In silico notes on a minibinder for a MarR family transcriptional regulator

The target is a MarR family transcriptional regulator from Mycobacteriales, possibly one domain of it: MHSRERELTDVVMSVARLIRRRQVAALEPFGLSPSQSRALRVLTRVGEPVRLGFLAERLRIVPRSATDVVDSLEDAGWVRRTPDPNDRRAVLLELTDAGAALAADVAKAQRRESSDVFDDLDESERATLTELLERVDAGHDSRPRDCPTPSI

The starting minibinder, 93 residues long, is the first parent sequence: PSYLVYLLNFNPDFIFILTHNVQAYAHRSRRAARRLRRHAERFERALNSPDISNEELEREAEAFLRRLEEEGIAEELGFDSVEEMLEAIARPQ

Predicted structure:
């Protein structure tokens, strides 16, 4: 079995994908599509009303598609369009109270699913893994942008 | 595995962006855009399956790319290759 070692990168990416799949599966009881979940997450993180163009840019999709996503969220009662107090011709997007409550419940369910991935590790093993990964992550965040990159 | 297979399997934003941007090309062929979207949605369901193995997902990504090639979707949408098409549609602007 140990005649060939798995590359560390492959193992880390496999675990990351497992976590992501469980987080997506956690959406099913809420009746959320992936597009709805992504938009709700952006709106939650920003924490203030935004224009459609901002949302489209953060989702990395064309404005027409972002409009369709917002329409579905508005129809569900999770997002509303309101006038921009600084420009009455502009429309802002924000979470309704129901949308904010839903986003909080979804985040809780997703956090539980992410935590459950590591149930086979004891507390010491999880602490060690966290420390090692934090060390790698911190090293990249503290390095200057002028570090060499493989591509242009 | 090919570059596209890795991209599909390890960057879920790619399939999300693809699925939502394909309609910007519907004026070139509504049929091809609809088919591309349906194939992308099928793959996205596999990507989001809680029990799919990495090997099964690789096979699904290869099947997705094969269907696009066999159905001539890239040519109908005005691209020289499936690779060119997917990179153009999934690249944010």
């Amino acid at each position: 079995m140990h005649s060939r070692e798995r590359e560390l990168t492959d193992v880390v990416m496999s675990v990351a994908r497992l976590i992501r799949r469980r987080q997506v599966a956690a959406l099913e009881p809420f009746g959320l599509s992936p597009s709805q979940s992504r938009a709700l997450r952006v709106l939650t993180r920003v924490g203030e009303p935004v224009r459609l163009g901002f949302l489209a840019e953060r989702l990395r999709i064309v404005p027409r598609s972002a409009t369709d996503v917002v329409d579905s969220l508005e129809d569900a009662g999770w997002v509303r369009r309101t006038p921009d107090p600084n420009d009455r011709r502009a429309v802002l997007l924000e979470l309704t109270d129901a949308g904010a409550a839903l986003a909080a419940d979804v985040a809780k369910a997703q956090r539980r699913e992410s935590s459950d991935v590591f149930d086979d590790l004891d507390e010491s093993e999880r602490a060690t893994l966290t420390e090692l990964l934090e060390r790698v992550d911190a090293g990249h965040d503290s390095r200057p942008r002028d570090c060499p990159t493989p591509s242009i | 595995p090919s570059y596209l297979v890795y991209l599909l399997n390890f960057n879920p934003d790619f399939i999300f962006i693809l699925t939502h941007n394909v309609q910007a090309y519907a004026h070139r062929s509504r049929r091809a855009a609809r088919r591309l979207r349906r194939h992308a949605e099928r793959f996205e369901r596999a990507l989001n399956s809680p029990d799919i193995s990495n090997e099964e997902l690789e096979r699904e990504a290869e099947a997705f790319l094969r269907r696009l090639e066999e159905e001539g979707i890239a040519e109908e949408l005005g691209f020289d290759s499936v690779e060119e098409m997917l990179e153009a549609i999934a690249r944010p602007q």

All structures and effects described here are computed, not measured: each effect rests on how a structure prediction model scores the interface.

The first mutant carries F to Y at position 16, in helix 2, and N to E at position 54, in helix 4. It underperforms the parent sequence in silico, and neither mutation is kept. Y adds a hydroxyl to the aromatic ring, and E replaces a neutral side chain with a negative one. The model cannot place either binder reliably on the target, so there are no contacts to explain the result.

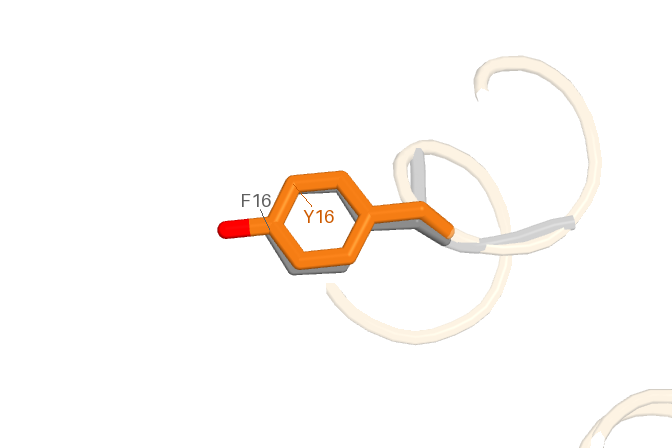
Close-up of F to Y at position 16, with the old side chain gray, the new one orange and the old binder laid onto the new pose; target residues would be blue, but none is close enough to be drawn. Dashes in these pictures mark polar contacts in a single prediction; the text follows the consensus of the predictions, so the two can differ.

The next mutant combines D to W at position 13, at the start of helix 2, with P to R at position 92, in the loop near the C-terminus. It is predicted to destabilize the complex, so the parent sequence stays as it was. The first mutation trades a small acid for a large aromatic, and the second adds a positive charge. With no dependable placement before or after, the cause stays open.

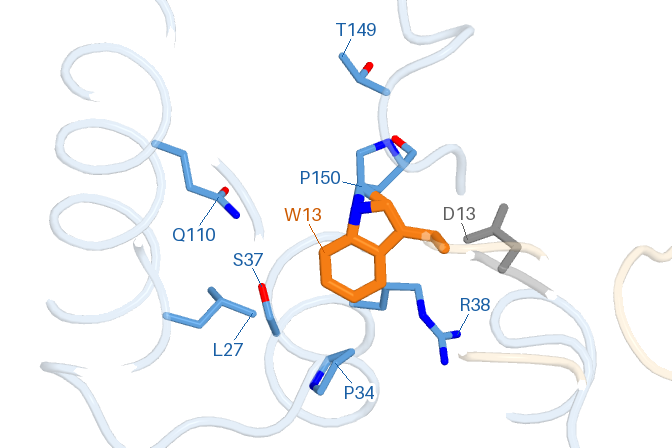
Close-up of D to W at position 13, with target residues L27, P34, S37, R38, Q110, T149 and P150.

Three mutations come together here: F to R at position 16 and N to Q at position 21, both in helix 2, and L to M at position 47, in helix 3. The mutant is expected to reduce affinity, and all three are dropped. R puts a charge where an aromatic ring was, Q is one carbon longer than N, and M is a more flexible nonpolar side chain than L. Again the predicted poses are too uncertain to assign blame.

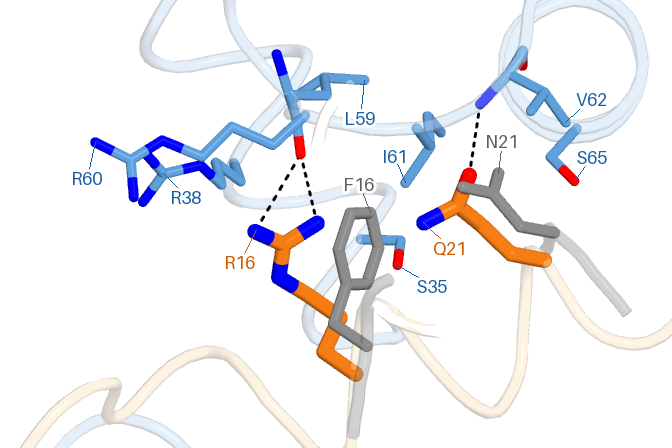
Close-up of F to R at position 16 and N to Q at position 21, with target residues S35, R38, L59, R60, I61, V62 and S65.

F to L at position 16 is paired with H to F at position 20, one helical turn further along helix 2. This mutant also underperforms in silico, and the parent sequence is unchanged. One mutation removes an aromatic ring and the other introduces one in place of a polar side chain. No trustworthy contacts exist on either side of the comparison, so the result goes unexplained.

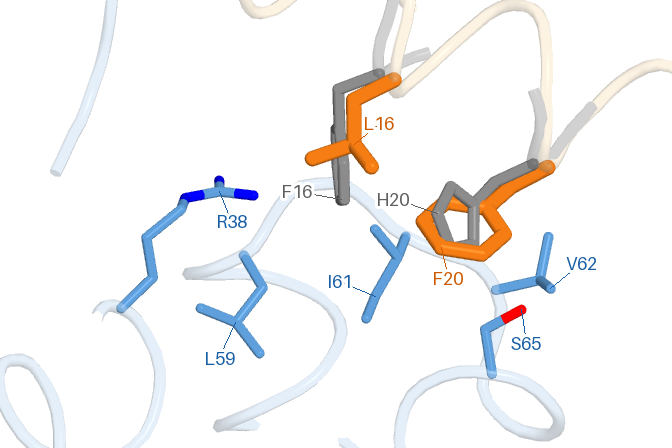
Close-up of F to L at position 16 and H to F at position 20, with the old binder laid onto the new pose and target residues R38, L59, I61, V62 and S65.

Helix 2 changes at two positions in the next mutant: H to N at position 20 and Q to R at position 23. It outperforms the parent sequence in silico, and both mutations are carried forward. The model now commits to a pose. Binder N20 sits against target I61 and S65, and its backbone hydrogen-bonds to S65. Binder R23 lies along target V62 and R64 and forms a salt bridge with target D68. That pairing of opposite charges probably helps, despite the like charge of R64 nearby, but the two mutations are not separated.

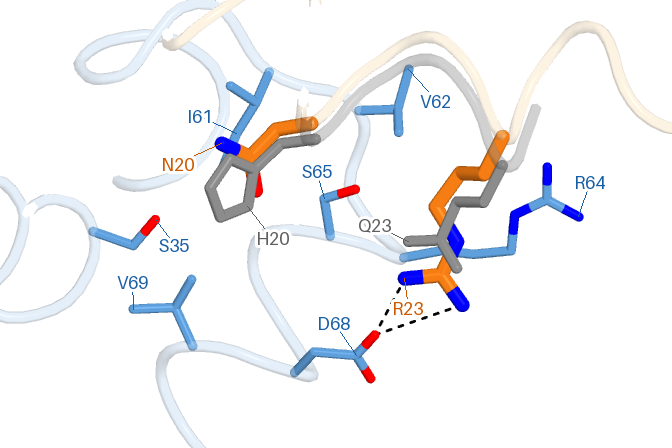
Close-up of H to N at position 20 and Q to R at position 23, with target residues S35, I61, V62, R64, S65, D68 and V69.

F to W at position 16 is now combined with A to I at position 46, in helix 3. The mutant is predicted to stabilize the complex, and it becomes the parent sequence. Binder F16 already packs against target S35, R38 and I61. W16 keeps these contacts, reaches target L59 and adds a hydrogen bond to S35. A larger aromatic that also has a polar group plausibly suits this mixed surface. Position 46 has no lasting target contact with either residue, while the unchanged binder L57 now rests on target R17.

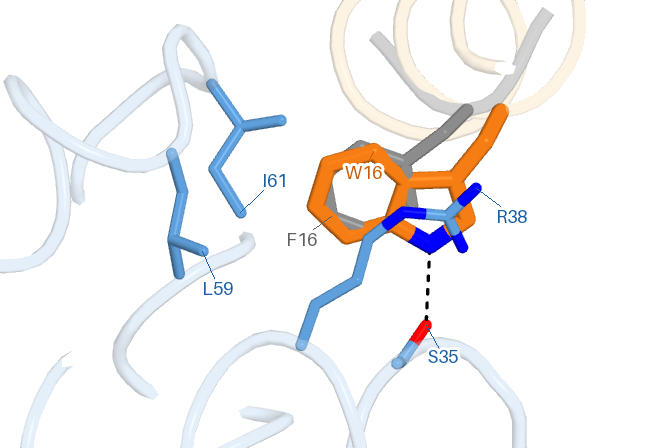
Close-up of F to W at position 16, with target residues S35, R38, L59 and I61.

The mutations here are R to M at position 23, in helix 2, and E to W at position 44, in helix 3. The mutant is expected to reduce affinity severely, and neither is kept. In the parent sequence, binder R23 packs on target V62, R64 and S65, hydrogen-bonds to S65 and forms the salt bridge with D68; binder E44 only grazes target R38. In the mutant the reliable pose disappears. M has no charge to offer D68, a likely part of the loss, though W44 may share the blame.

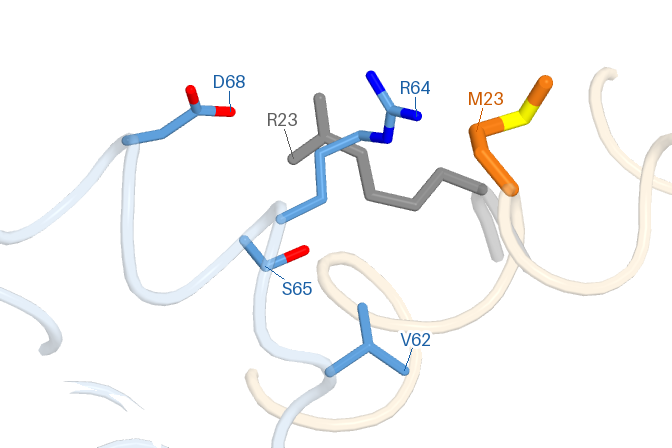
Close-up of R to M at position 23, with target residues V62, R64, S65 and D68.

L to Q at position 57, in helix 4, accompanies P to L at position 92, in the C-terminal loop. The pair underperforms in silico, so the parent sequence is retained. Binder L57 packs on target R17, whereas Q57 hydrogen-bonds to target R21 instead. L92 makes only slight contact with target R60, where P92 had none. The pose shifts: binder I17 gains packing on target I61, but binder R23 loses its hydrogen bond to S65. The new polar contact apparently does not make up for what is lost.

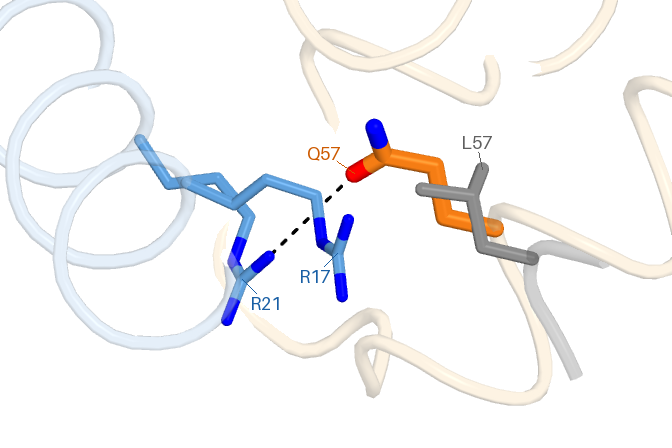
Close-up of L to Q at position 57, with target residues R17 and R21.

F to L at position 10, in helix 1, is tested with R to W at position 23, in helix 2. The model predicts that this mutant strongly destabilizes the complex, and both mutations are discarded. Binder F10 packs on target M13 and R17 in the parent sequence, while R23 holds its salt bridge with target D68. No reliable placement survives in the mutant. W is large but uncharged, so it cannot replace that salt bridge; the smaller L10 may also contribute.

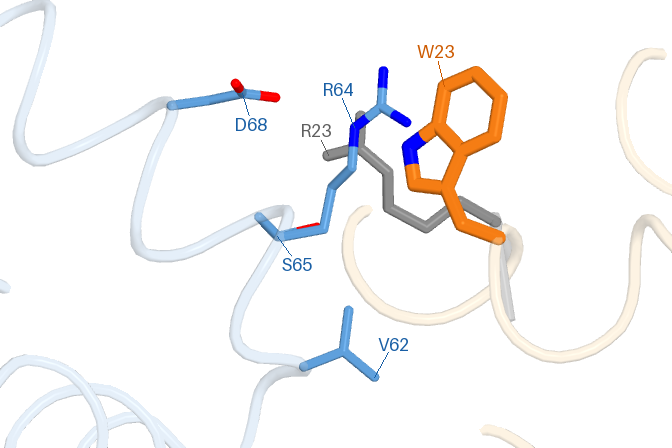
Close-up of R to W at position 23, with target residues V62, R64, S65 and D68.

This mutant has F to Y at position 10, in helix 1, T to I at position 19, in helix 2, and L to D at position 47, in helix 3. It outperforms the parent sequence in silico, and all three mutations are carried forward. Binder L47 only brushes target R17 and R21, but D47 forms salt bridges with target R20 and R21, and its backbone hydrogen-bonds to both. The pose shifts, moving position 10 from target M13 and R17 to T149, P150 and I152. Binder Y6 and L7 also reach P150, and L7 reaches I152. Position 19 has no steady target contact. An acid facing two basic residues is a plausible source of the gain, but the three mutations are not tested apart.

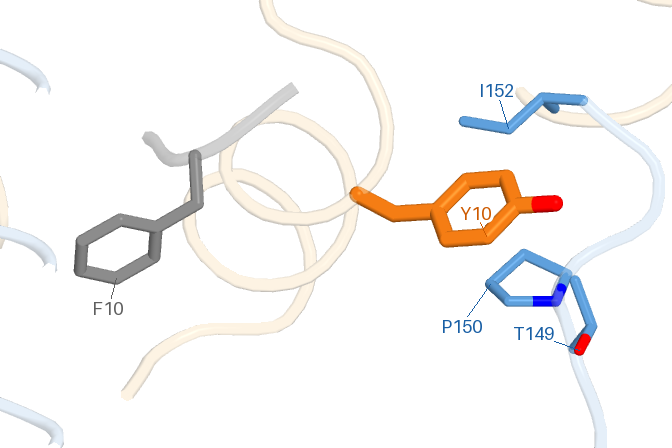
Close-up of F to Y at position 10, with the old binder laid onto the new pose and target residues T149, P150 and I152.

P to F at position 12, in the loop between helices 1 and 2, joins L to T at position 57, in helix 4. The mutant is expected to reduce affinity, and the parent sequence stands. Several contacts are nevertheless gained. Binder F12 packs on target A16, R17 and R20, where P12 had little more than a touch of R20. T57 still packs on target R17 and adds a hydrogen bond to R21. Binder Y10 gains M13, and the backbone of I52 hydrogen-bonds to R21. Against this, binder Y6 and L7 let go of target P150 and I152. The contacts do not settle which change matters most.

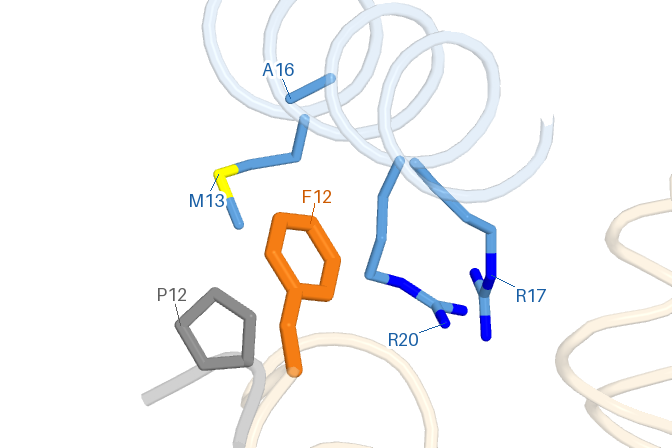
Close-up of P to F at position 12, with target residues M13, A16, R17 and R20.

Y to H at position 10, in helix 1, comes with P to Y at position 92, in the C-terminal loop. The mutant performs about as well as the parent sequence in silico, so nothing is carried forward. Binder Y10 packs on target T149, P150 and I152, but H10 keeps no steady contact. Binder Y6 and L7 also lose their contacts with P150 and I152. At position 92, P rests on target R60 and Y on V62. Perhaps this new aromatic contact offsets part of the loss; otherwise the helix 1 contacts count for less than they seem to.

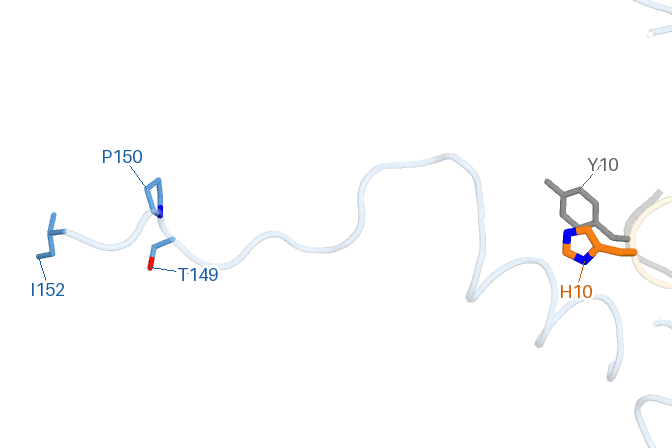
Close-up of Y to H at position 10, with target residues T149, P150 and I152.

N to H at position 21, in helix 2, is combined with N to D at position 48, in helix 3. The mutant is predicted to destabilize the complex by a wide margin, and both mutations are rejected. In the parent sequence the side chain of binder N21 hydrogen-bonds to the backbone of target R60 and V62 and packs on I61. Binder N48 hydrogen-bonds to target R20 and packs on V24. The dependable pose is gone in the mutant. H is bulkier than N and may not fit in the same place, but the share of D48 is unknown.

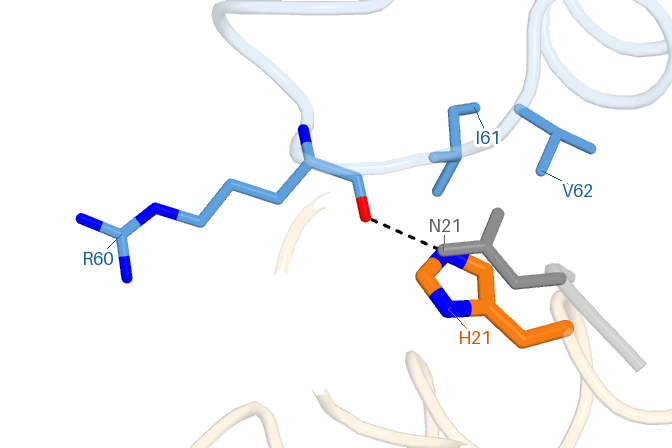
Close-up of N to H at position 21, with target residues R60, I61 and V62.

Three mutations follow: N to M at position 9, in helix 1, P to F at position 12, in the loop, and I to V at position 15, in helix 2. The mutant underperforms in silico, and the parent sequence remains. Binder N9 packs on target M13 and hydrogen-bonds to R17; M9 manages only a slight contact with R17, probably because its side chain is nonpolar. F12 packs on target A16, R17 and R20, and position 15 has no steady contact either way. As the pose shifts, binder Y10 gains M13 and D47 gains a salt bridge with R17, while Y6 and L7 lose P150 and I152. The mutations' separate effects cannot be told apart.

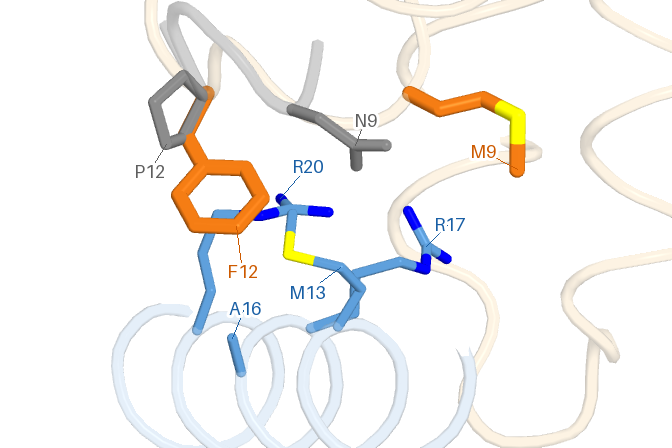
Close-up of N to M at position 9 and P to F at position 12, with target residues M13, A16, R17 and R20.

Helix 2 takes three mutations at once: D to A at position 13, W to Y at position 16 and I to F at position 17. The mutant is expected to reduce affinity greatly, and none is kept. Binder D13 forms a salt bridge with target R38, which uncharged A cannot do; A13 only skims target C147, P148 and T149. Y16 loses the S35 contacts of W16, though it packs on R38, I61 and P150 and its side chain hydrogen-bonds to the backbone of L59. F17 packs on target R60 just as I17 does. The shifted pose also costs Y6 and L7 their target contacts, while Y10 gains M13. Losing the salt bridge is a reasonable suspect, not an isolated cause.

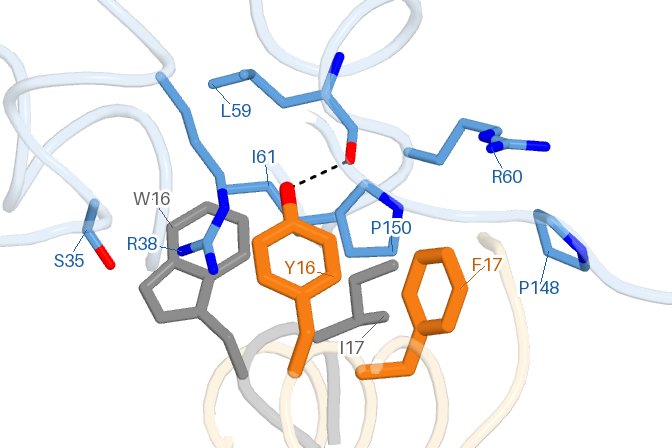
Close-up of W to Y at position 16 and I to F at position 17, with target residues S35, R38, L59, R60, I61, P148 and P150.

Y to R at position 10, in helix 1, is paired with D to N at position 47, in helix 3. The model predicts a less stable complex, so the parent sequence is retained. R10 has no steady contact in place of Y10's packing on target T149, P150 and I152, and Y6 and L7 lose theirs as well. N47 only skims target R20 and R21, without the salt bridges or backbone hydrogen bonds of D47. Because Y to H at position 10 lost the same helix 1 contacts at little cost, the missing charge at position 47 is the stronger suspect, though R10 is not cleared.

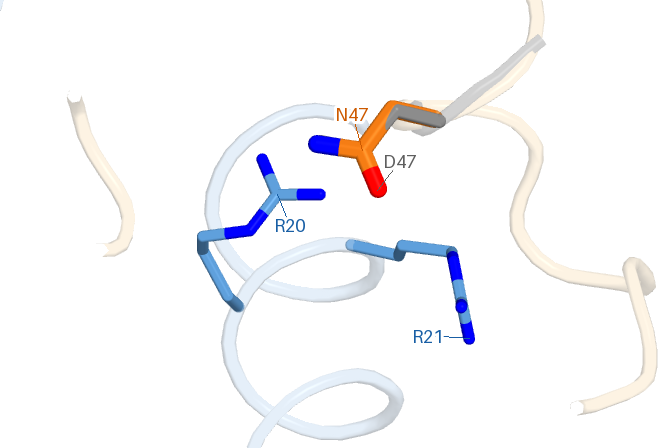
Close-up of D to N at position 47, with target residues R20 and R21.

L to F at position 7, in helix 1, accompanies I to E at position 17, in helix 2. The mutant falls far short of the parent sequence in silico, and both mutations are dropped. Binder L7 packs on target P150 and I152, and binder I17 packs on target R60. Neither mutation leaves a reliable pose. E could in principle attract R60, so charge alone does not explain the result; the loss of a nonpolar side chain at position 17 may matter more.

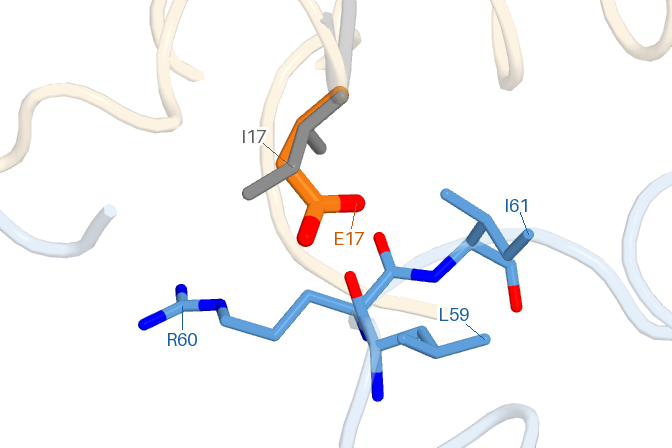
Close-up of I to E at position 17, with the variant laid onto the earlier design's pose and target residues L59, R60 and I61.

N to I at position 21 and R to W at position 23 both fall in helix 2. The mutant is predicted to destabilize the complex severely, and the parent sequence is unchanged. Binder N21 hydrogen-bonds through its side chain to the backbone of target R60 and V62, and R23 forms the salt bridge with target D68 and a hydrogen bond to S65. The nonpolar side chain of I cannot make the first set of bonds, and W has no charge for the salt bridge. Both losses probably contribute to the vanished pose, in unknown proportion.

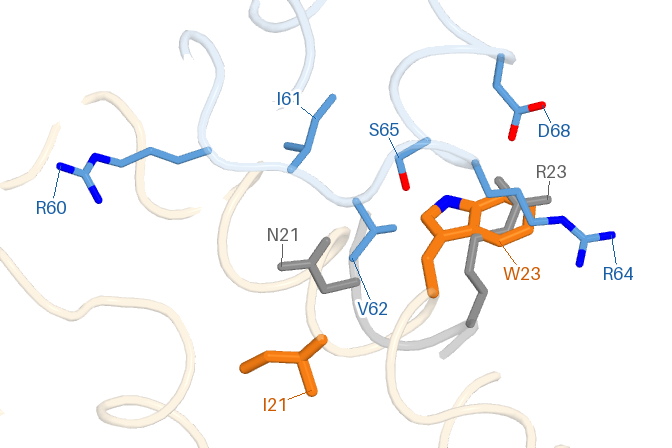
Close-up of N to I at position 21 and R to W at position 23, with target residues R60, I61, V62, R64, S65 and D68.

The best design overall is the mutant that added Y10, I19 and D47 to the earlier N20, R23, W16 and I46. It is predicted to be far better than the starting design, and its modelled interface is confident: PSYLVYLLNYNPDFIWILINNVRAYAHRSRRAARRLRRHAERFERIDNSPDISNEELEREAEAFLRRLEEEGIAEELGFDSVEEMLEAIARPQ

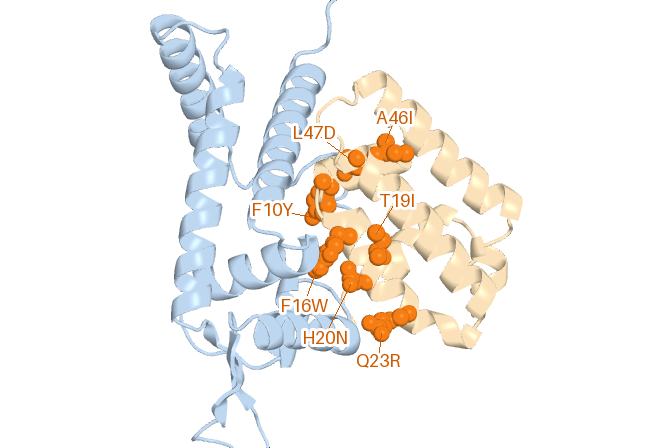
The whole final complex, with the target pale blue, the binder pale orange and the side chains that differ from the start shown as orange spheres.

For this target, the predictions favor a binder whose helix 2 carries much of the interface. Position 16 favors a large aromatic, with W the best found; Y, L and R there all appear in weaker mutants. Position 21 favors N, which bonds to the target's backbone, while Q, H and I all come with losses. Position 23 favors a positive charge facing target D68, and uncharged M or W should be avoided. Position 13 favors an acid near target R38, and position 17 a nonpolar I. N at position 20 belongs to a successful pair, but its own share is unproven.

Elsewhere, the target's basic residues R20 and R21 favor an acid at position 47, and L at position 57 looks safer than Q or T. P at position 12 looks better than F, even though F gains contacts: more contacts do not guarantee a better prediction. Position 10 is less certain, since H with a partner mutation scores about as well as Y. Nearly all these mutations were tested in company, so these are leanings to be checked one at a time, not rules.